The target is a leucine-rich repeat domain-containing protein from an unclassified Symploca, and the sequence may represent a single domain. Its site consists largely of loops bearing aromatic and basic side chains, together with acidic residues on strands and a helix.

Target: MSQLLAGYAKASFESEKDQYSIGYAIGLGWDVFERGTYLLQVLSNLEILDLRGTQISDVTPLSRLTQLKQLYLLGTQVTDVSPLSKLTQLKNLNLFGTQVKDISPLSKLLQLKNLNLFKTQVKDITPLSRLIQFKQLDLSGTQVTDISPLSRLIQFKQLDLSETQVTDLSPLSELTQLKDLNLSGTQVTDVSPLEHLPSLTIYTSDEDKIEQWRSIGMNVKQESEFRWQLRYTL

Starting minibinder, 73 residues: LEELLRRAEEAVEEAEASDLPGARRKAEELDRLWLEIRRRGGMSREDIMIRVSFSFLSDEMYPILKRKKEEAQ

Co-folded model of the target and the binder:
Amino acid sequence: MSQLLAGYAKASFESEKDQYSIGYAIGLGWDVFERGTYLLQVLSNLEILDLRGTQISDVTPLSRLTQLKQLYLLGTQVTDVSPLSKLTQLKNLNLFGTQVKDISPLSKLLQLKNLNLFKTQVKDITPLSRLIQFKQLDLSGTQVTDISPLSRLIQFKQLDLSETQVTDLSPLSELTQLKDLNLSGTQVTDVSPLEHLPSLTIYTSDEDKIEQWRSIGMNVKQESEFRWQLRYTL
Amino acid sequence: LEELLRRAEEAVEEAEASDLPGARRKAEELDRLWLEIRRRGGMSREDIMIRVSFSFLSDEMYPILKRKKEEAQ
């Protein structure tokens, strides 16, 4: 199947032989992930796995890759992330464009710093409430309305709420490290809970809101100026 | 969306052929194209795969800029 893995797997290893082993695994396709004892031994030290754009849907085999720090599943057919609860060293997780809805298993990922949920079906983000190392979260295009679970995640740097139904920003009022907040396409009108945040830039595509929020002293820029610090979260 | 992806492919090719200022301008063009792709696309498999393809192009731009920066110094 020359097109079995339209994407590719990327590994971060200490040697060229380890990187070559990942290229070999990609060439063997998904079946090797599920059956190969040899591949499990090679992959047991894997820190970065990039499966974006592949047709995978069952991530159960990944539960043994406990050294993973970065996992990219964007554009896959994954819906059930329960096996990921075993990957407790994950720092970066990208679920962009998957059919994921229930993120309860992510509550076990205490080292998670960066999560991309762009255009997933997530609504309830309560499972994130104790992930105190969070720095970047993309909720754009999700069904999220209640962001109160984020209120104690004081290390947050960048949050994308664009195209959500969020209106109440008061949960963000104590996130003093928040630098970039994208509110494009939301119904937010009151940004006053954020007026004391010392380094915050708010981004929106609504020119009337740009003028309005600047007039009360907020630093506001056009959405087109927004940049993720960690580009791998695309 | 396919036209936007084609423009992104061209931007990456042109960045490789450019000096550092030119490559930076193409990287900025890529960022603008990404925003437009995020805004216009739906949840169809086709639209999602276009965005995935774009994400690979974005990853290609990063090493190009790094090499151009080193060459300019």

All structures and outcomes here come from prediction, and no affinity has been measured. Each step mutates the reference, the best design so far, which is replaced only when a variant ranks higher. Residues belong to the binder unless identified as the target's.

Step 1 combines M43->D, V52->S, S55->L and Y62->W. Loop residue M43 rests against target K119. On helix 3, V52 contacts target R52 and G53, S55 hydrogen-bonds to target R52, and Y62 meets target R231. The variant ranks far lower and has no reliable pose. Disruption around target R52 may contribute, but the mutations cannot be separated.

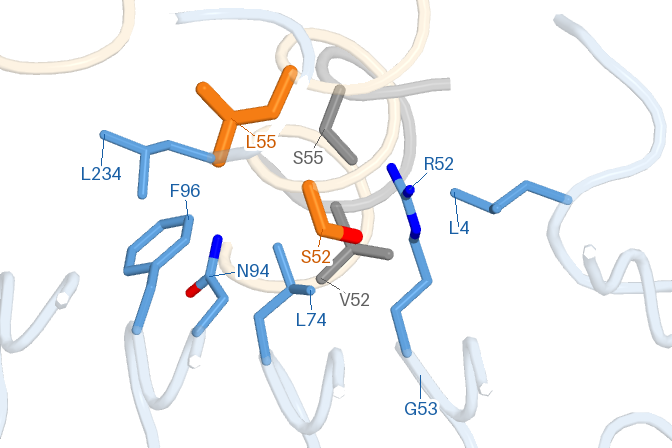
S55->L and V52->S near target R52, G53 and F96, with old side chains gray, new ones orange and target residues blue. The close-ups each come from a single predicted structure, whose polar contacts are dashed; the text counts only contacts that most of the models share.

Step 2 introduces W34->M, R45->P and S58->F. W34 lies against target F96, R45 hydrogen-bonds to the backbone of target G75, and S58 grazes target L234. By the model, binding is much less likely, and placement is uncertain. Among other possible causes, proline cannot donate arginine's hydrogen bond.

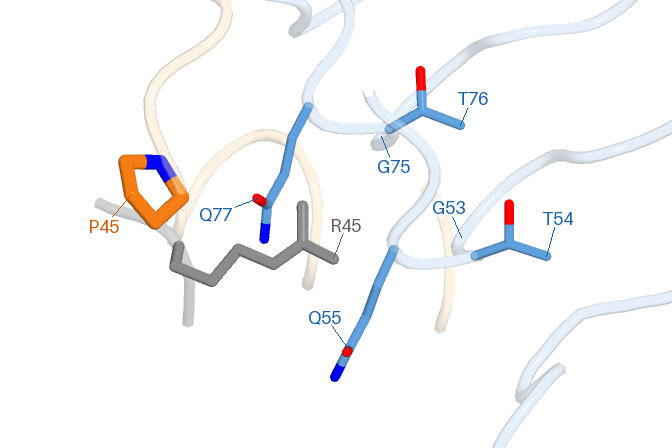
R45->P, overlaid on the reference pose, near target G75 and T76.

Step 3 tests R45->N, F56->W and D59->N. R45 bonds to target G75, F56 contacts target Y8 and R52, and D59 forms a salt bridge with target R52. The design ranks far below the reference, without a dependable pose. Losing both arginine's reach and aspartate's charge may be responsible.

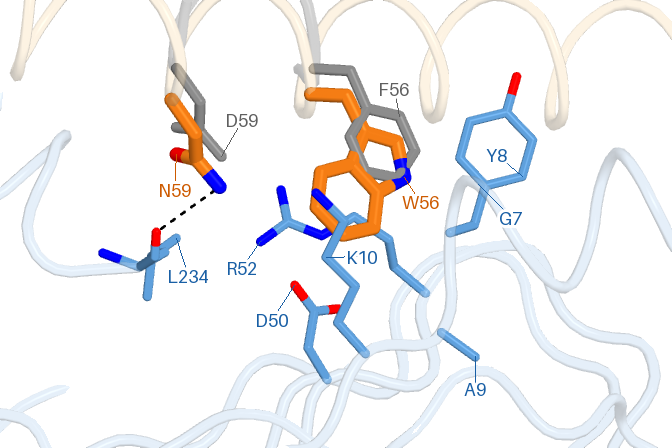
F56->W and D59->N near target Y8, D50 and R52.

Step 4 makes D31->N, W34->M and M43->S. D31 pairs with target R227 and R231, while W34 and M43 touch target F96 and K119, respectively. This variant ranks lower. Its pose is too uncertain to show which change matters.

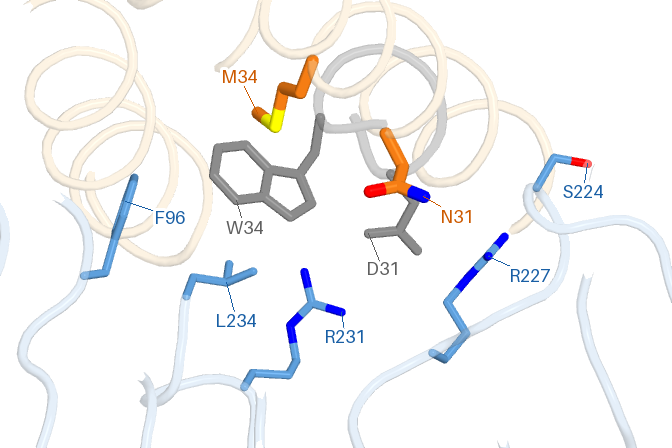
D31->N and W34->M, overlaid on the reference pose, near target F96, R227 and R231.

Step 5 applies V52->N and F56->E to two residues that lie against target R52. Binding becomes far less likely, by the model, and no clear arrangement emerges. Glutamate could in principle pair with arginine, but this patch appears to prefer nonpolar cover.

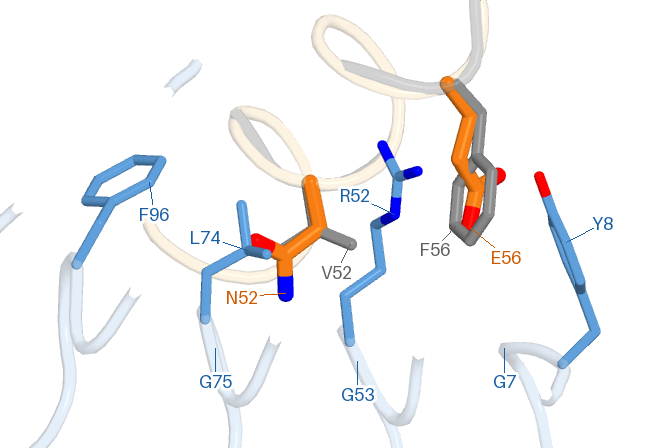
V52->N and F56->E, overlaid on the reference pose, near target Y8, R52 and G53.

Step 6 combines R39->N, I48->L, F56->I and D59->L. R39 and D59 form salt bridges with target E223 and R52, respectively. I48 touches target G97, and F56 meets target Y8 and R52. The result ranks far lower and cannot be placed reliably, plausibly because neutral side chains cannot sustain either bridge.

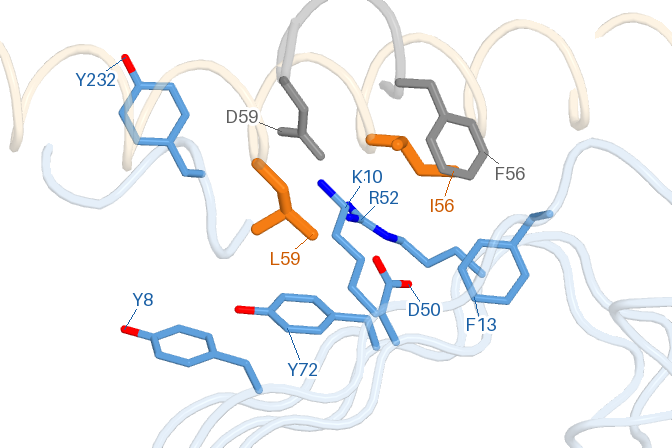
F56->I and D59->L near target Y8, D50 and R52.

Step 7 alters helix 2 with L35->I and R39->L. L35 sits against target E223 and S224, and R39 pairs with that glutamate. The ranking falls sharply, leaving the pose unresolved. The lost charge or isoleucine's branching near the helix backbone could be at fault.

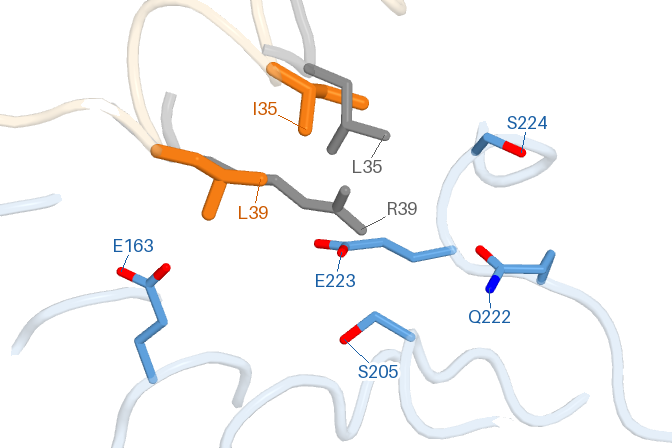
L35->I and R39->L, overlaid on the reference pose, near target E223 and S224.

Step 8 introduces R51->L and S53->R. R51 contacts target F96 but lies near the like charge of target K119, while S53 has no stable partner. The variant ranks far higher and becomes the reference. L51 contacts target F96 and F118, and target K119 gains packing from I48 and backbone hydrogen bonds with R38 and G42. Leucine probably relieves repulsion while suiting the aromatic patch. R53 makes no lasting contact, although its contribution cannot be excluded.

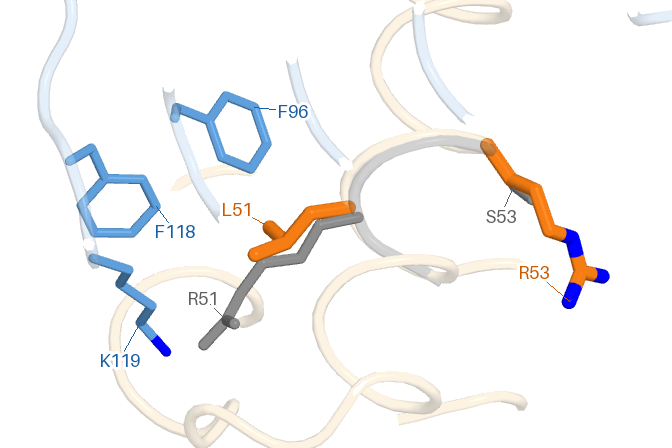
R51->L and S53->R with target F96, F118 and K119.

Step 9 tests I37->A, M43->P and R45->P. I37 has no consistent contact, M43 touches target K119, and R45 bonds to target G75. By the model, the design is less likely to bind. None of the new residues engages the target, and although I48 gains target F96, R38 and G42 lose their bonds to target K119. The prolines may constrain the turn between the helices unfavorably.

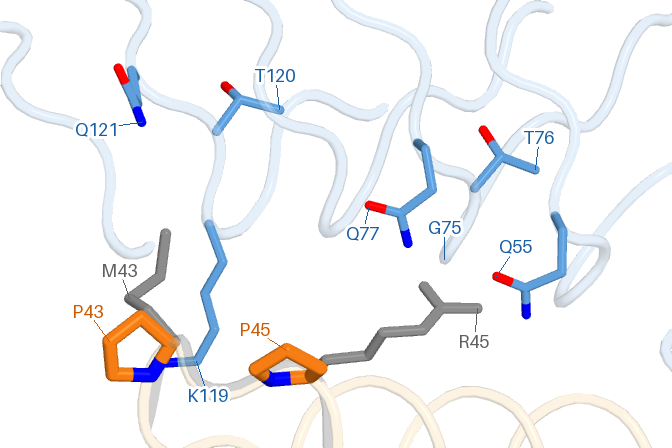
R45->P and M43->P near target G75 and K119.

Step 10 makes V52->E and F56->Q, replacing two residues in contact with target R52. It ranks far lower, with no trustworthy pose. As in step 5, polar side chains seem poor substitutes for hydrophobic packing here.

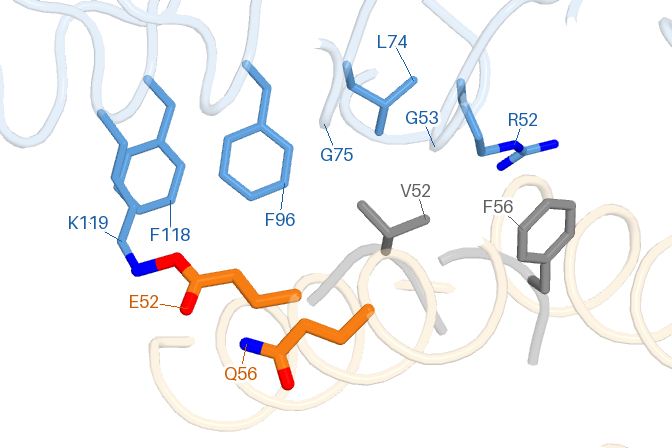
V52->E and F56->Q near target R52, G53 and L74.

Step 11 combines M43->L, V52->A and S58->R. M43 meets target K119, V52 meets target R52, and S58 brushes target Y232. The model rates binding much less likely. The binder shifts, with L43 retaining its partner, A52 only skimming the surface and R58 approaching target R231. Reduced packing and charge repulsion are both plausible causes.

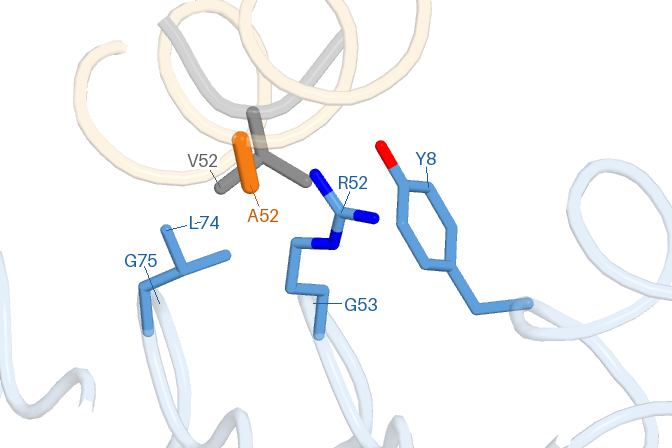
V52->A near target Y8, R52, G53 and L74.

Step 12 introduces R38->K and M49->F. R38 lies on target F118, bonds to target K119 and bridges target D138 and D160, while M49 touches target G53. The variant ranks far lower. K38 keeps target F118 and D160 and adds a hydrogen bond to target S162, but loses target D138. F49 has no stable contact. Lysine may be unable to span both acids as arginine's broad guanidinium does, though F49 could share the blame.

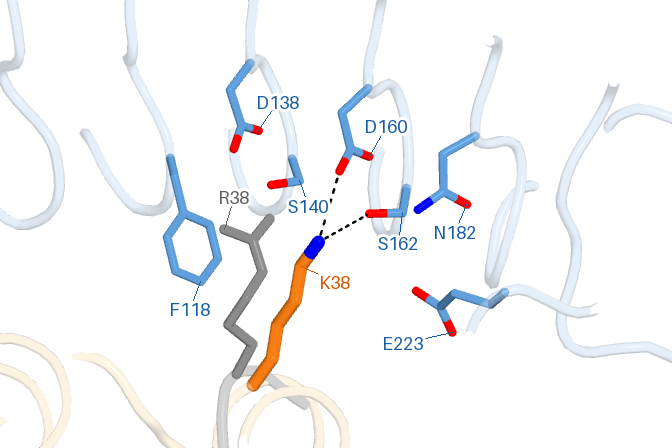
R38->K near target F118, D138, D160 and S162.

Step 13 changes the loop with G41->A and M43->D. Both original residues engage target K119, through a backbone hydrogen bond and packing, respectively. The ranking is essentially unchanged, so the reference stays. A41 keeps the bond and D43 forms a salt bridge with that lysine, a gain perhaps offset by R38 losing its bond there.

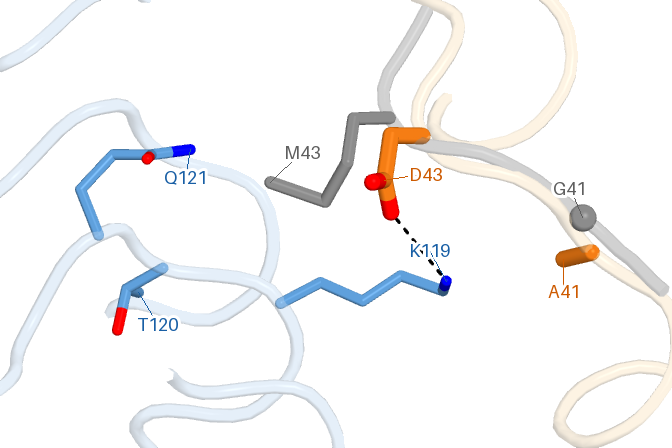
M43->D and G41->A near target K119, T120 and Q121.

Step 14 tests A27->L, L35->K, R38->Y and R45->E. A27 has no regular partner, L35 contacts target E223 and S224, R38 bridges the target's aspartate pair, and R45 bonds to target G75. Binding is far less likely, by the model, and the pose is indeterminate. Removing the positive charge at position 38 is one candidate explanation.

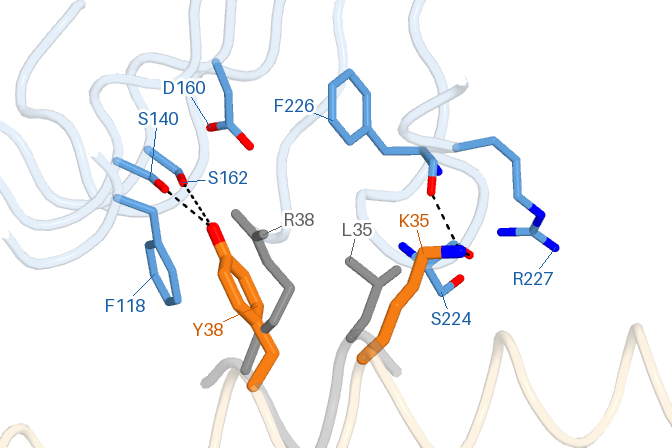
R38->Y and L35->K near target F118, D160 and S224.

Step 15 pairs R38->H with G42->W. Both original residues make backbone hydrogen bonds with target K119, and R38 also holds target F118, D138 and D160. The design ranks far lower and lacks a credible pose. Histidine, short and mostly neutral, probably cannot bridge the acids, and tryptophan may strain the loop.

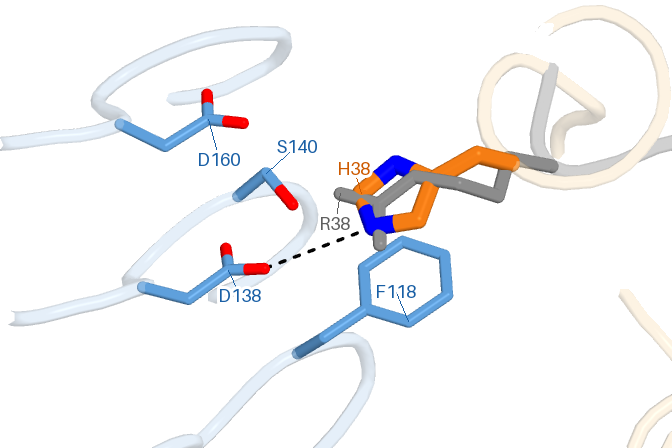
R38->H near target F118, D138 and D160.

Step 16 makes A27->S, W34->Y, L35->T and P63->E. W34 contacts target F96, L35 contacts target E223 and S224, and the other two have no persistent partners. The model finds this variant more likely to bind, and all four mutations carry forward. Y34 meets target L234, I48 picks up target F96, and T35 keeps leucine's partners, while S27 and E63 remain unengaged. Salt bridges to target R231 from D31 and to target E223 from R39 disappear, so the contacts do not readily explain the gain.

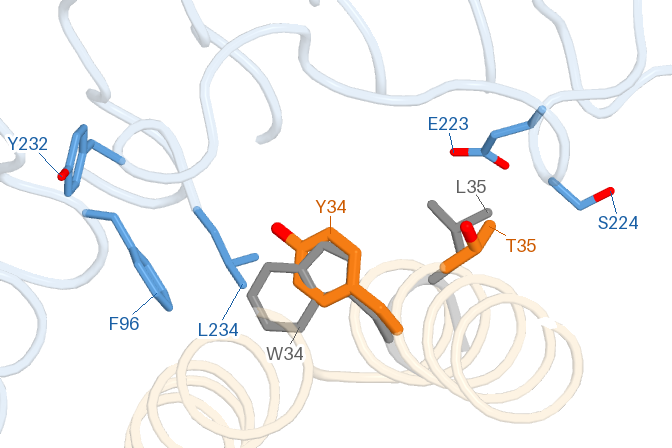
L35->T and W34->Y near target F96, E223, S224 and L234.

Step 17 combines Y34->H, L51->I, F54->I and D59->G. Y34 touches target L234, L51 covers target F96 and F118, F54 has no lasting contact, and D59 pairs with target R52 and R231. The variant ranks far below the reference. In a shifted pose, H34 and G59 disengage, I54 stays free, and I51 keeps only target F96. Lost salt bridges, thinner packing and glycine's tendency to loosen helices may all contribute.

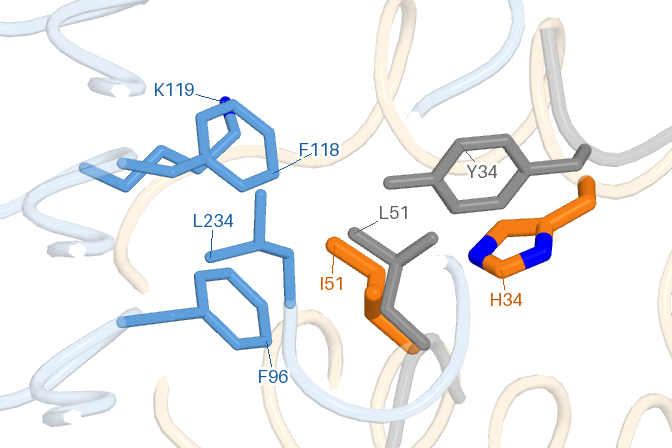
L51->I and Y34->H near target F96, F118 and L234.

Step 18 introduces K26->M, D31->N and I37->A. Only D31 has a consistent partner, target R227, through packing and a salt bridge. The design ranks higher and becomes the reference. N31 hydrogen-bonds to the backbone of target S224 and F226, Y34 and R38 gain target W228, and R39 regains target E223. Unlike aspartate, asparagine can both donate and accept hydrogen bonds, which may suit this exposed backbone. However, D31->N also appears in the lower-ranked step 4, so any benefit may depend on context, and M26 or A37 could act indirectly.

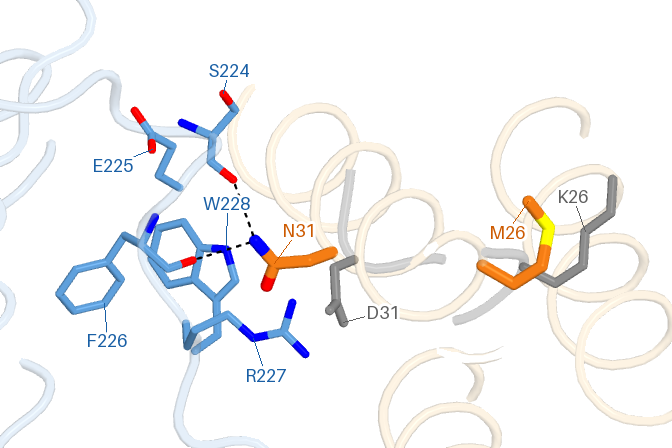
D31->N and K26->M with target S224, F226, R227 and W228.

The step 18 design is the best overall, ranking far above the start with a confidently predicted interface. It carries K26->M, A27->S, D31->N, W34->Y, L35->T, I37->A, R51->L, S53->R and P63->E.

Final sequence: LEELLRRAEEAVEEAEASDLPGARRMSEELNRLYTEARRRGGMSREDIMILVRFSFLSDEMYEILKRKKEEAQ

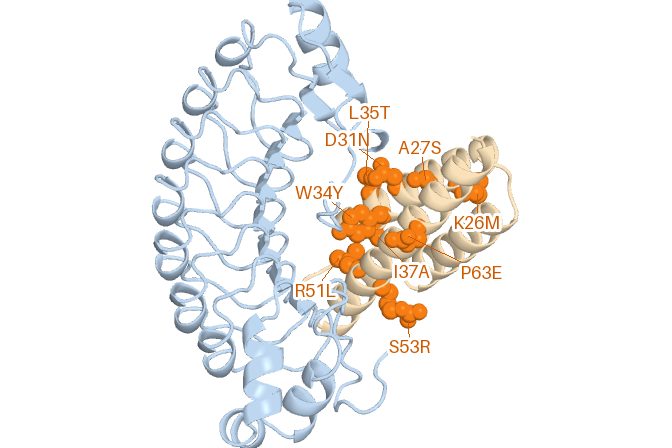
The final complex, with the target pale blue, the binder pale orange and side chains that differ from the start as orange spheres.

The predictions favor a hydrophobic center flanked by matched charges, although no mutation is tested alone. In the center, aliphatic I48 and L51 cover the patch formed by target F96, F118 and K119. Arginine at position 38 spans target D138 and D160, and R45 reaches the backbone of target G75. Target R52 is best served by nonpolar V52 and F56, hydrogen-bonding S55 and acidic D59. Near the target's C-terminus, the favored design uses neutral polar S27, N31 and T35 with aromatic Y34. The predictions argue against positive charge at positions 51 and 58, polar or undersized residues at 52, prolines at 43 and 45, and replacing R38, F56 or D59.